# Fitting a minibinder to an EVE domain-containing protein

A tyrosine on a target helix meets several hydrophobic binder side chains, among them a tryptophan with which it also forms a hydrogen bond. The target is an EVE domain-containing protein from a Nitrososphaeria archaeon, and its partner is a 92-residue minibinder. All structures and binding effects described here are computed, not measured.

Target sequence: MVKSYLLRIADQSNEAVIFERRCYYTSLKRRFSRGDYVFFLMKREADSIIGYGVVDSVKELADITDSEERDFCINNRRYTKIELSEVHRFERHLPLRLVFPGLHRLGRALHGLELNEIEVRRIFDLEKICMEDEELWRKYVELGRRAKIL

Starting binder: VPRRRRRRISSAEFRREMQKFLQNLQRIVDRYQREIRELRRRRRRDSDDDDDDDDDDDDDDEDSEEYRRAVNEFASEWYREMDKFREKVDRR

Modelled complex:
């Protein structure tokens, strides 16, 4: 069964690792499987989904043989390497609170959050909206501001 | 995970459907804003006779069961409108 997760990116150097090298390092105790989707959350002005990847394989620290890579994992306390078969940037970053109105007040831990099929569909629905027309996208964003969800 | 074989509508049809979607969202937002203002007015009436105290404490509003219900209903209406829009643009 394919699962989907929300994974936080701490800074821009980690972003390059994901979208250029197709890997993500984590301390999460999730059982990632081949074919799983991972959606990348990064805070800029606000928490935003900036893209996604598809899991190819998962390596634990013991399976990482390159010494520099092992040192990186140990120094950053990230003992799981997720290798991605695909990575996809969204042209426009999707503010999380426009994807999930009303959930921002719950203080949910977002890193490692499993997303259900409906939530995944909402991410892609919103991405489609923002790609079709900038004027209509701006109107959508303004409605979010008026509703105080942004 | 988007499906590969979905039919596409024209750009003009998409724009018209999105404009309807945004109009529907505007009504939902306007109703939500009125409900929130009414809930805040009721709470102020319970405190003092003067409503110009400049007491800007939204914490109680956000934690009350009435505010939680309003937020949840608003989110549900928003999601329902997104689903309706998606169905029209995906031509199911």
């Amino acid at each position: 069964m394919v699962k989907s997760y929300l994974l936080r990116i701490a800074d821009q150097s980690n972003e390059a690792v994901i979208f250029e090298r197709r890997c993500y390092y984590t301390s999460l105790k999730r059982r990632f499987s081949r074919g799983d989707y991972v959606f990348f959350l990064m805070k800029r002005e606000a928490d935003s989904i900036i893209g996604y990847g598809v899991v190819d394989s998962v390596k634990e620290l013991a399976d990482i043989t390159d010494s520099e890579e092992r040192d990186f994992c140990i120094n950053n306390r990230r003992y799981t390497k997720i290798e991605l078969s695909e990575v996809h940037r969204f042209e426009r970053h999707l503010p999380l609170r426009l994807v999930f109105p009303g959930l921002h007040r719950l203080g949910r831990a977002l890193h490692g959050l499993e997303l259900n099929e409906i939530e995944v569909r909402r991410i892609f629905d919103l991405e489609k909206i923002c790609m079709e027309d900038e004027e209509l996208w701006r109107k959508y964003v303004e409605l979010g501001r008026r509703a105080k969800i942004l | 995970v988007p499906r590969r074989r979905r039919r596409r509508i024209s750009s003009a049809e998409f724009r018209r459907e999105m404009q309807k979607f945004l109009q529907n969202l505007q009504r939902i937002v306007d109703r939500y804003q009125r409900e929130i203002r009414e809930l805040r007015r009721r709470r102020r009436r319970d405190s003092d006779d003067d409503d110009d105290d400049d007491d800007d404490d939204d914490d109680d509003d956000e934690d009350s069961e009435e505010y939680r219900r309003a937020v949840n209903e608003f989110a549900s209406e928003w999601y329902r409108e997104m689903d309706k829009f998606r169905e029209k643009v995906d031509r199911r």

Each design makes replacements in the current lead, the best binder so far, beginning with this starting sequence.

## L22Y and W78I

L22, in binder helix 1, nestles among target L136, K139, Y140 and L143. W78, in binder helix 2, touches target P101, Y140, L143 and I149 and hydrogen-bonds to Y140. Would a design with L22Y and W78I lose grip on the target?

Prediction: Yes, its modelled grip loosens greatly, and no reliable bound arrangement emerges. Tyrosine may crowd the leucine's space, while isoleucine lacks tryptophan's broad ring and hydrogen-bond donor. Either could be responsible.

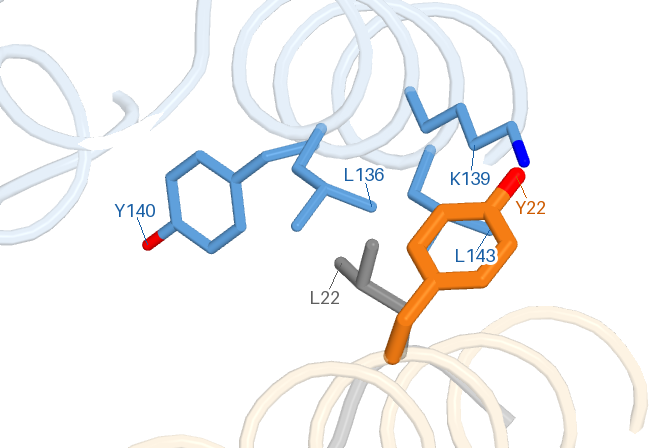
L22Y overlaid on the earlier pose, with the old side chain gray, the new one orange, and target L136, K139, Y140 and L143 blue. Each close-up shows one of several predicted models, with close polar atoms joined by dashes; a bond that most other predictions lack is treated as absent in the text.

## F21I and L25F

In binder helix 1, F21 and L25 both lean on target Y140, and L25 also reaches target L143. What is the effect of F21I with L25F on binding?

Prediction: Strongly unfavourable, as computed binding suffers badly. The binder cannot be placed with confidence. Swapping aromatic and aliphatic shapes may spoil the fit around Y140, even though both positions stay hydrophobic.

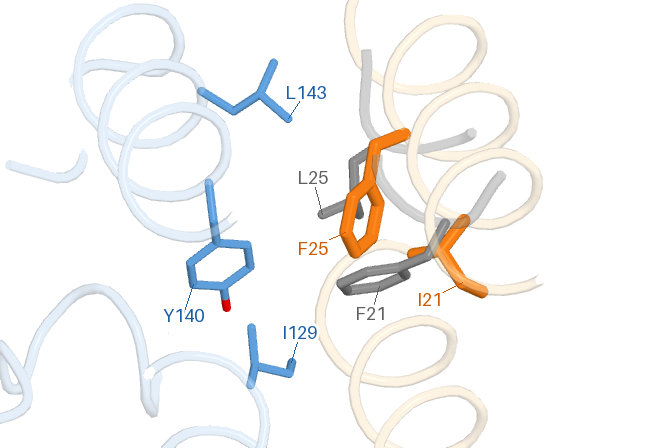
L25F and F21I overlaid on the earlier pose, with target I129, Y140 and L143.

## Q26L and A75R

Binder Q26, in helix 1, rests against target L143, while binder A75, in helix 2, only grazes target P101. How do Q26L and A75R alter the interaction?

Prediction: The modelled interaction is diminished. L26 now touches target R146, and R75 hydrogen-bonds to the backbone of target P101 and G102. Other contacts rearrange, with binder M18 losing target I129 and binder V29 losing target R146. Such losses may outweigh the new bonds.

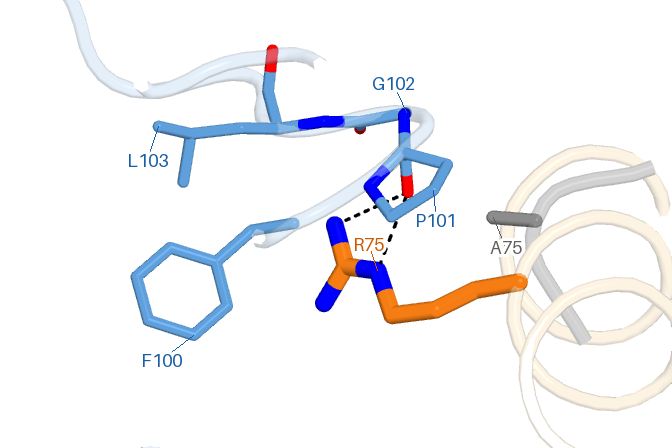
A75R beside target F100, P101, G102 and L103.

## L22M and D90E

Binder L22 sits against the target helix bearing L136 and Y140, and D90, in the binder's terminal loop, forms a salt bridge with target K128. Would L22M with D90E loosen the binder's hold?

Prediction: Yes, a far weaker hold is expected, with no dependable pose. Both replacements preserve chemical class but add reach and flexibility, which may disturb the fit. Their effects cannot be separated.

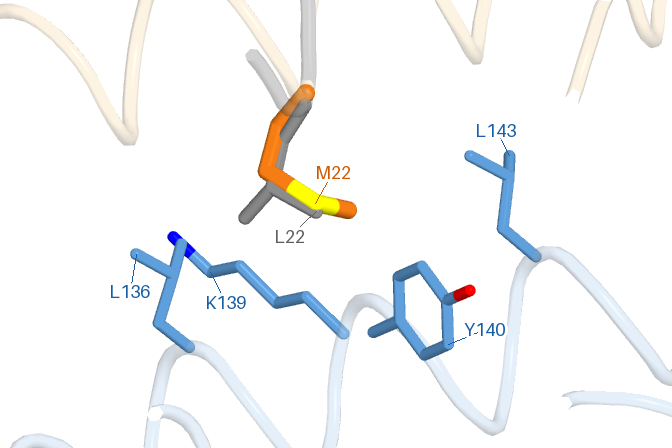
L22M among target L136, K139, Y140 and L143.

## L22F

Here binder L22, which contacts target L136, K139, Y140 and L143, changes alone. How does L22F affect binding?

Prediction: Very unfavourably, with predicted binding much reduced and the binder's placement uncertain. This design isolates position 22. Phenylalanine is also hydrophobic, so the site probably depends on leucine's particular size and shape.

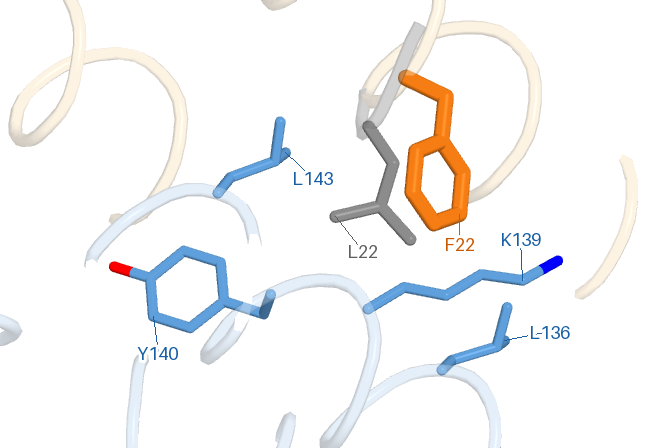
L22F overlaid on the earlier pose, with target L136, K139, Y140 and L143.

## P2Q and R15W

P2, in the binder's opening loop, makes no lasting target contact. Binder R15, in helix 1, forms a salt bridge with target D133 and lies against target L136. What do P2Q and R15W do to the interaction?

Prediction: The computed interaction is greatly diminished, leaving no trustworthy pose. Tryptophan cannot pair with an acidic residue as arginine does, which is a plausible cause, although P2Q may contribute.

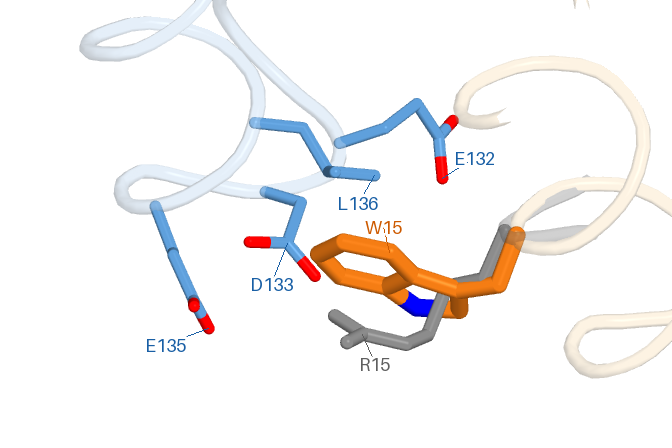
R15W overlaid on the earlier pose, with target E132, D133, E135 and L136.

## F14Y and L25I

On binder helix 1, F14 touches target E132, and L25 touches target Y140 and L143. Would a design carrying F14Y and L25I lose grip?

Prediction: Yes, its expected grip is far looser, and its contacts cannot be read reliably. Isoleucine branches closer to the backbone than leucine and may fit poorly, or the added tyrosine hydroxyl may be hard to accommodate.

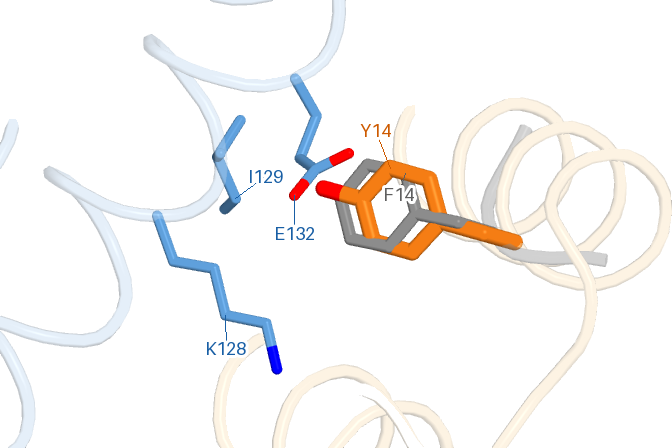
F14Y overlaid on the earlier pose, with target K128, I129 and E132.

## V1I and L22A

V1, at the binder's tip, has no persistent target partner, whereas binder L22 occupies the space beside target L136, K139, Y140 and L143. What effect do V1I and L22A have on binding?

Prediction: A very unfavourable one, as modelled binding drops sharply and no convincing complex emerges. Alanine probably leaves a gap, though V1I is not excluded. Designs with Y, M, F or A at position 22 all fare badly, suggesting a close match to leucine.

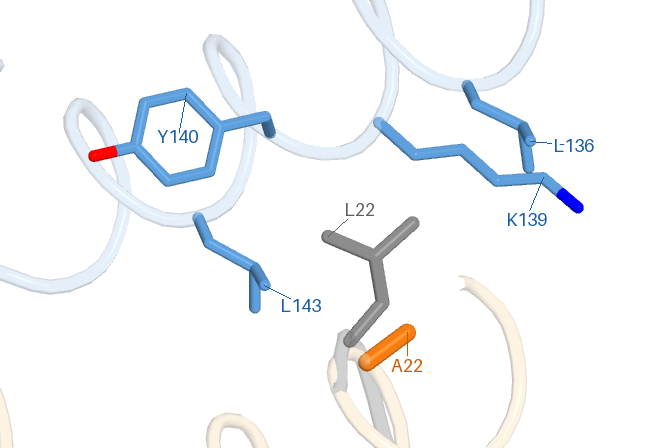
L22A overlaid on the earlier pose, with target L136, K139, Y140 and L143.

## D90F

The starting binder is still the current lead, and its loop residue D90 pairs with target K128. How does D90F alter the interaction?

Prediction: The modelled interaction is greatly enhanced, and this design becomes the current lead. F90 lies against target D125, K128 and I129. Binder R4 also gains contact with target F124, and binder R5 with target R121 despite their like charges. Covering I129 and the hydrocarbon parts of its charged neighbours is probably worth more than the salt bridge. Removing a negative charge near D125 may help too.

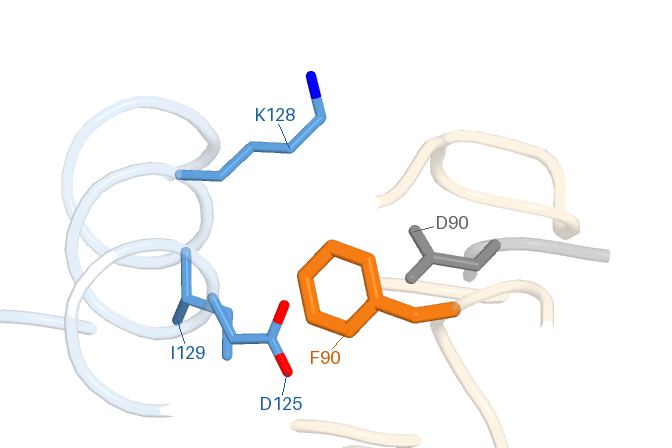
D90F beside target D125, K128 and I129.

## F90H

The binder's new F90 covers target D125, K128 and I129. If the F90H design were made, would it lose grip?

Prediction: Yes, its computed grip loosens greatly, so F90 stays. H90 keeps no consistent target contact, the binder shifts, and the contacts just gained by binder R4 and R5 disappear. Histidine is smaller and more polar, suggesting that this patch rewards hydrophobic surface and that a ring alone is insufficient.

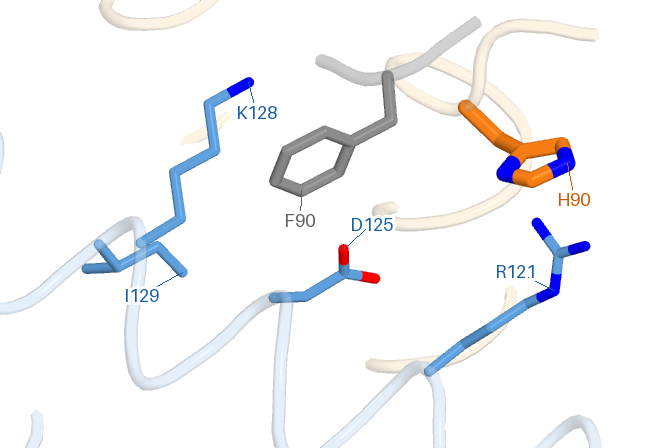
F90H with target R121, D125, K128 and I129.

## R7F and Y79Q

In the current lead, loop residue R7 touches target E132 and forms a salt bridge with it. Binder Y79, in helix 2, contacts target F100, P101, G102 and R122 and hydrogen-bonds to the G102 backbone. What is the effect of R7F with Y79Q?

Prediction: Favourable, as predicted binding improves, and both replacements join D90F in the current lead. F7 spreads across target K128, I129 and E132. Q79 touches and hydrogen-bonds to target R122, and binder S11 gains a hydrogen bond to target E132. The benefit could come from fuller coverage around I129, the polar pairing with R122, or both.

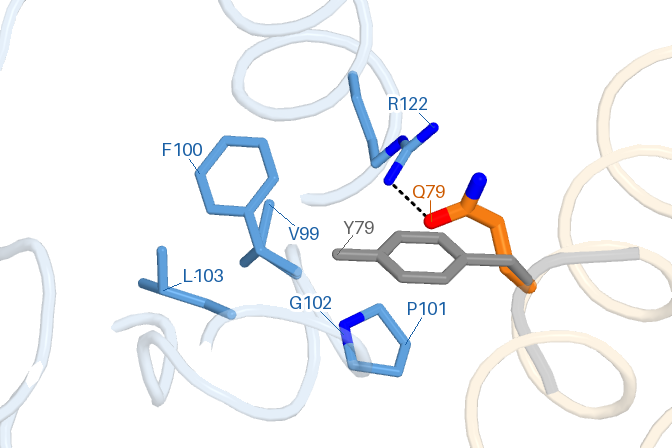
Y79Q with target V99, F100, P101, G102, L103 and R122.

## F74W and F85M

In binder helix 2, F74 meets target A147 and I149, and F85 meets target I129. How do F74W and F85M change the interaction?

Prediction: The computed interaction is diminished, so neither is kept. Both new side chains retain the old partners. Elsewhere, binder Q19 and L22 lose target L136, L22 gains target L143, and binder R4 loses a salt bridge with target E127. The altered shapes may nudge the wider interface out of its better fit.

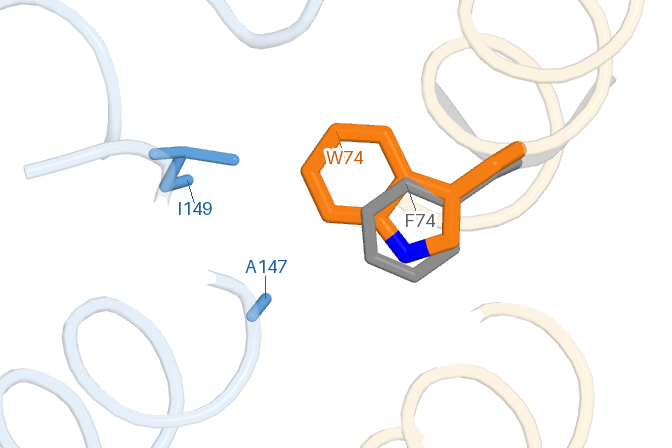
F74W beside target A147 and I149.

## Q26E and V71N

Binder Q26 touches target L143 and now hydrogen-bonds to target R146. Binder V71, in helix 2, has no regular target contact in the current lead. Would Q26E with V71N loosen the grip?

Prediction: No, the expected grip stays about the same, and the current lead stands. E26 keeps L143 and forms a salt bridge with R146, N71 remains unengaged, and binder P2 gains target E117 and R121. Charged groups are costly to pull from water, so the salt bridge may offer little over the hydrogen bond.

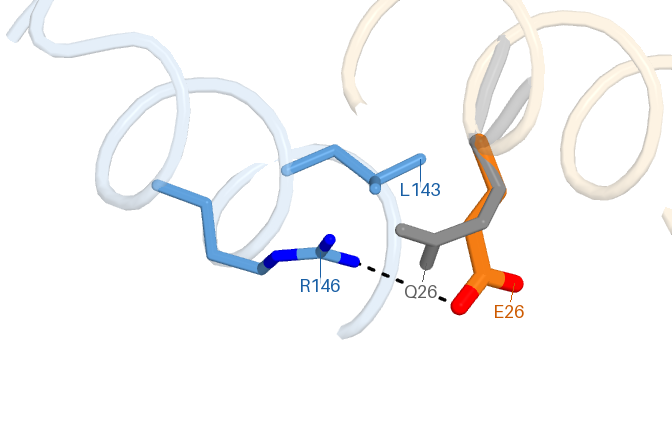
Q26E beside target L143 and R146.

## E66D

E66 lies in binder helix 2 without a stable target contact. How does E66D affect binding?

Prediction: The effect is neutral, with modelled binding essentially unaltered, and the replacement is not kept. D66 also stays clear, although binder A75 gains contact with target P101. Shortening an acidic side chain outside the interface probably matters little.

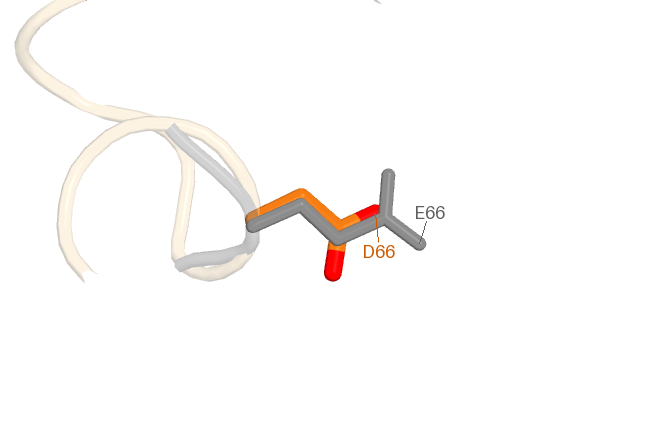
E66D, with no target residue close enough to be drawn.

## I36A and R86I

Binder I36, in helix 1, has no sustained target contact. Binder R86, in helix 2, touches target R122 and D125, facing a like charge in the former and forming a salt bridge with the latter. How do I36A and R86I alter the interaction?

Prediction: They leave the computed interaction about the same, and neither is carried forward. A36 stays unengaged, I86 touches only R122, and binder Q79 loses its packing against R122. Relief from repulsion may offset the lost salt bridge.

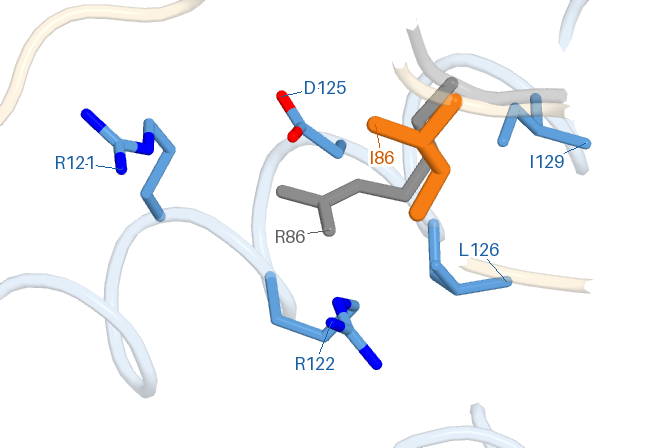
R86I with target R121, R122, D125, L126 and I129.

## What the target wants from a binder

The best design overall carries R7F, Y79Q and D90F. It is predicted to bind far better than the starting binder, with a confidently modelled interface.

Final binder: VPRRRRFRISSAEFRREMQKFLQNLQRIVDRYQREIRELRRRRRRDSDDDDDDDDDDDDDDEDSEEYRRAVNEFASEWQREMDKFREKVFRR

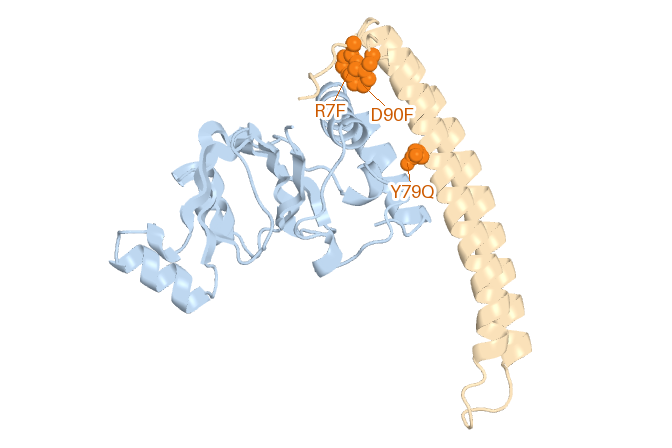
The final complex, with the target pale blue, the binder pale orange, and the side chains changed by R7F, Y79Q and D90F as orange spheres.

The predictions favour keeping the binder's hydrophobic core of F21, L22, L25 and W78 around target Y140, with binder F74 beside target A147 and I149. The case for exact shape is clearest for leucine at 22, since the others change only in pairs.

They also favour hydrophobic cover around target I129, supplied by binder F7, F14, M18, F85 and F90. Phenylalanine at 90 is the only gain traced to a single replacement. Polar pairings complete the modelled interface: binder R15 with target D133, binder S11 with target E132, binder Q79 and D83 with target R122, and binder Q26 and D30 with target R146.

The predictions argue against resizing core side chains, putting acidic residues or histidine at 90, and assuming that an extra hydrogen bond or salt bridge will improve a design, especially when existing packing is lost.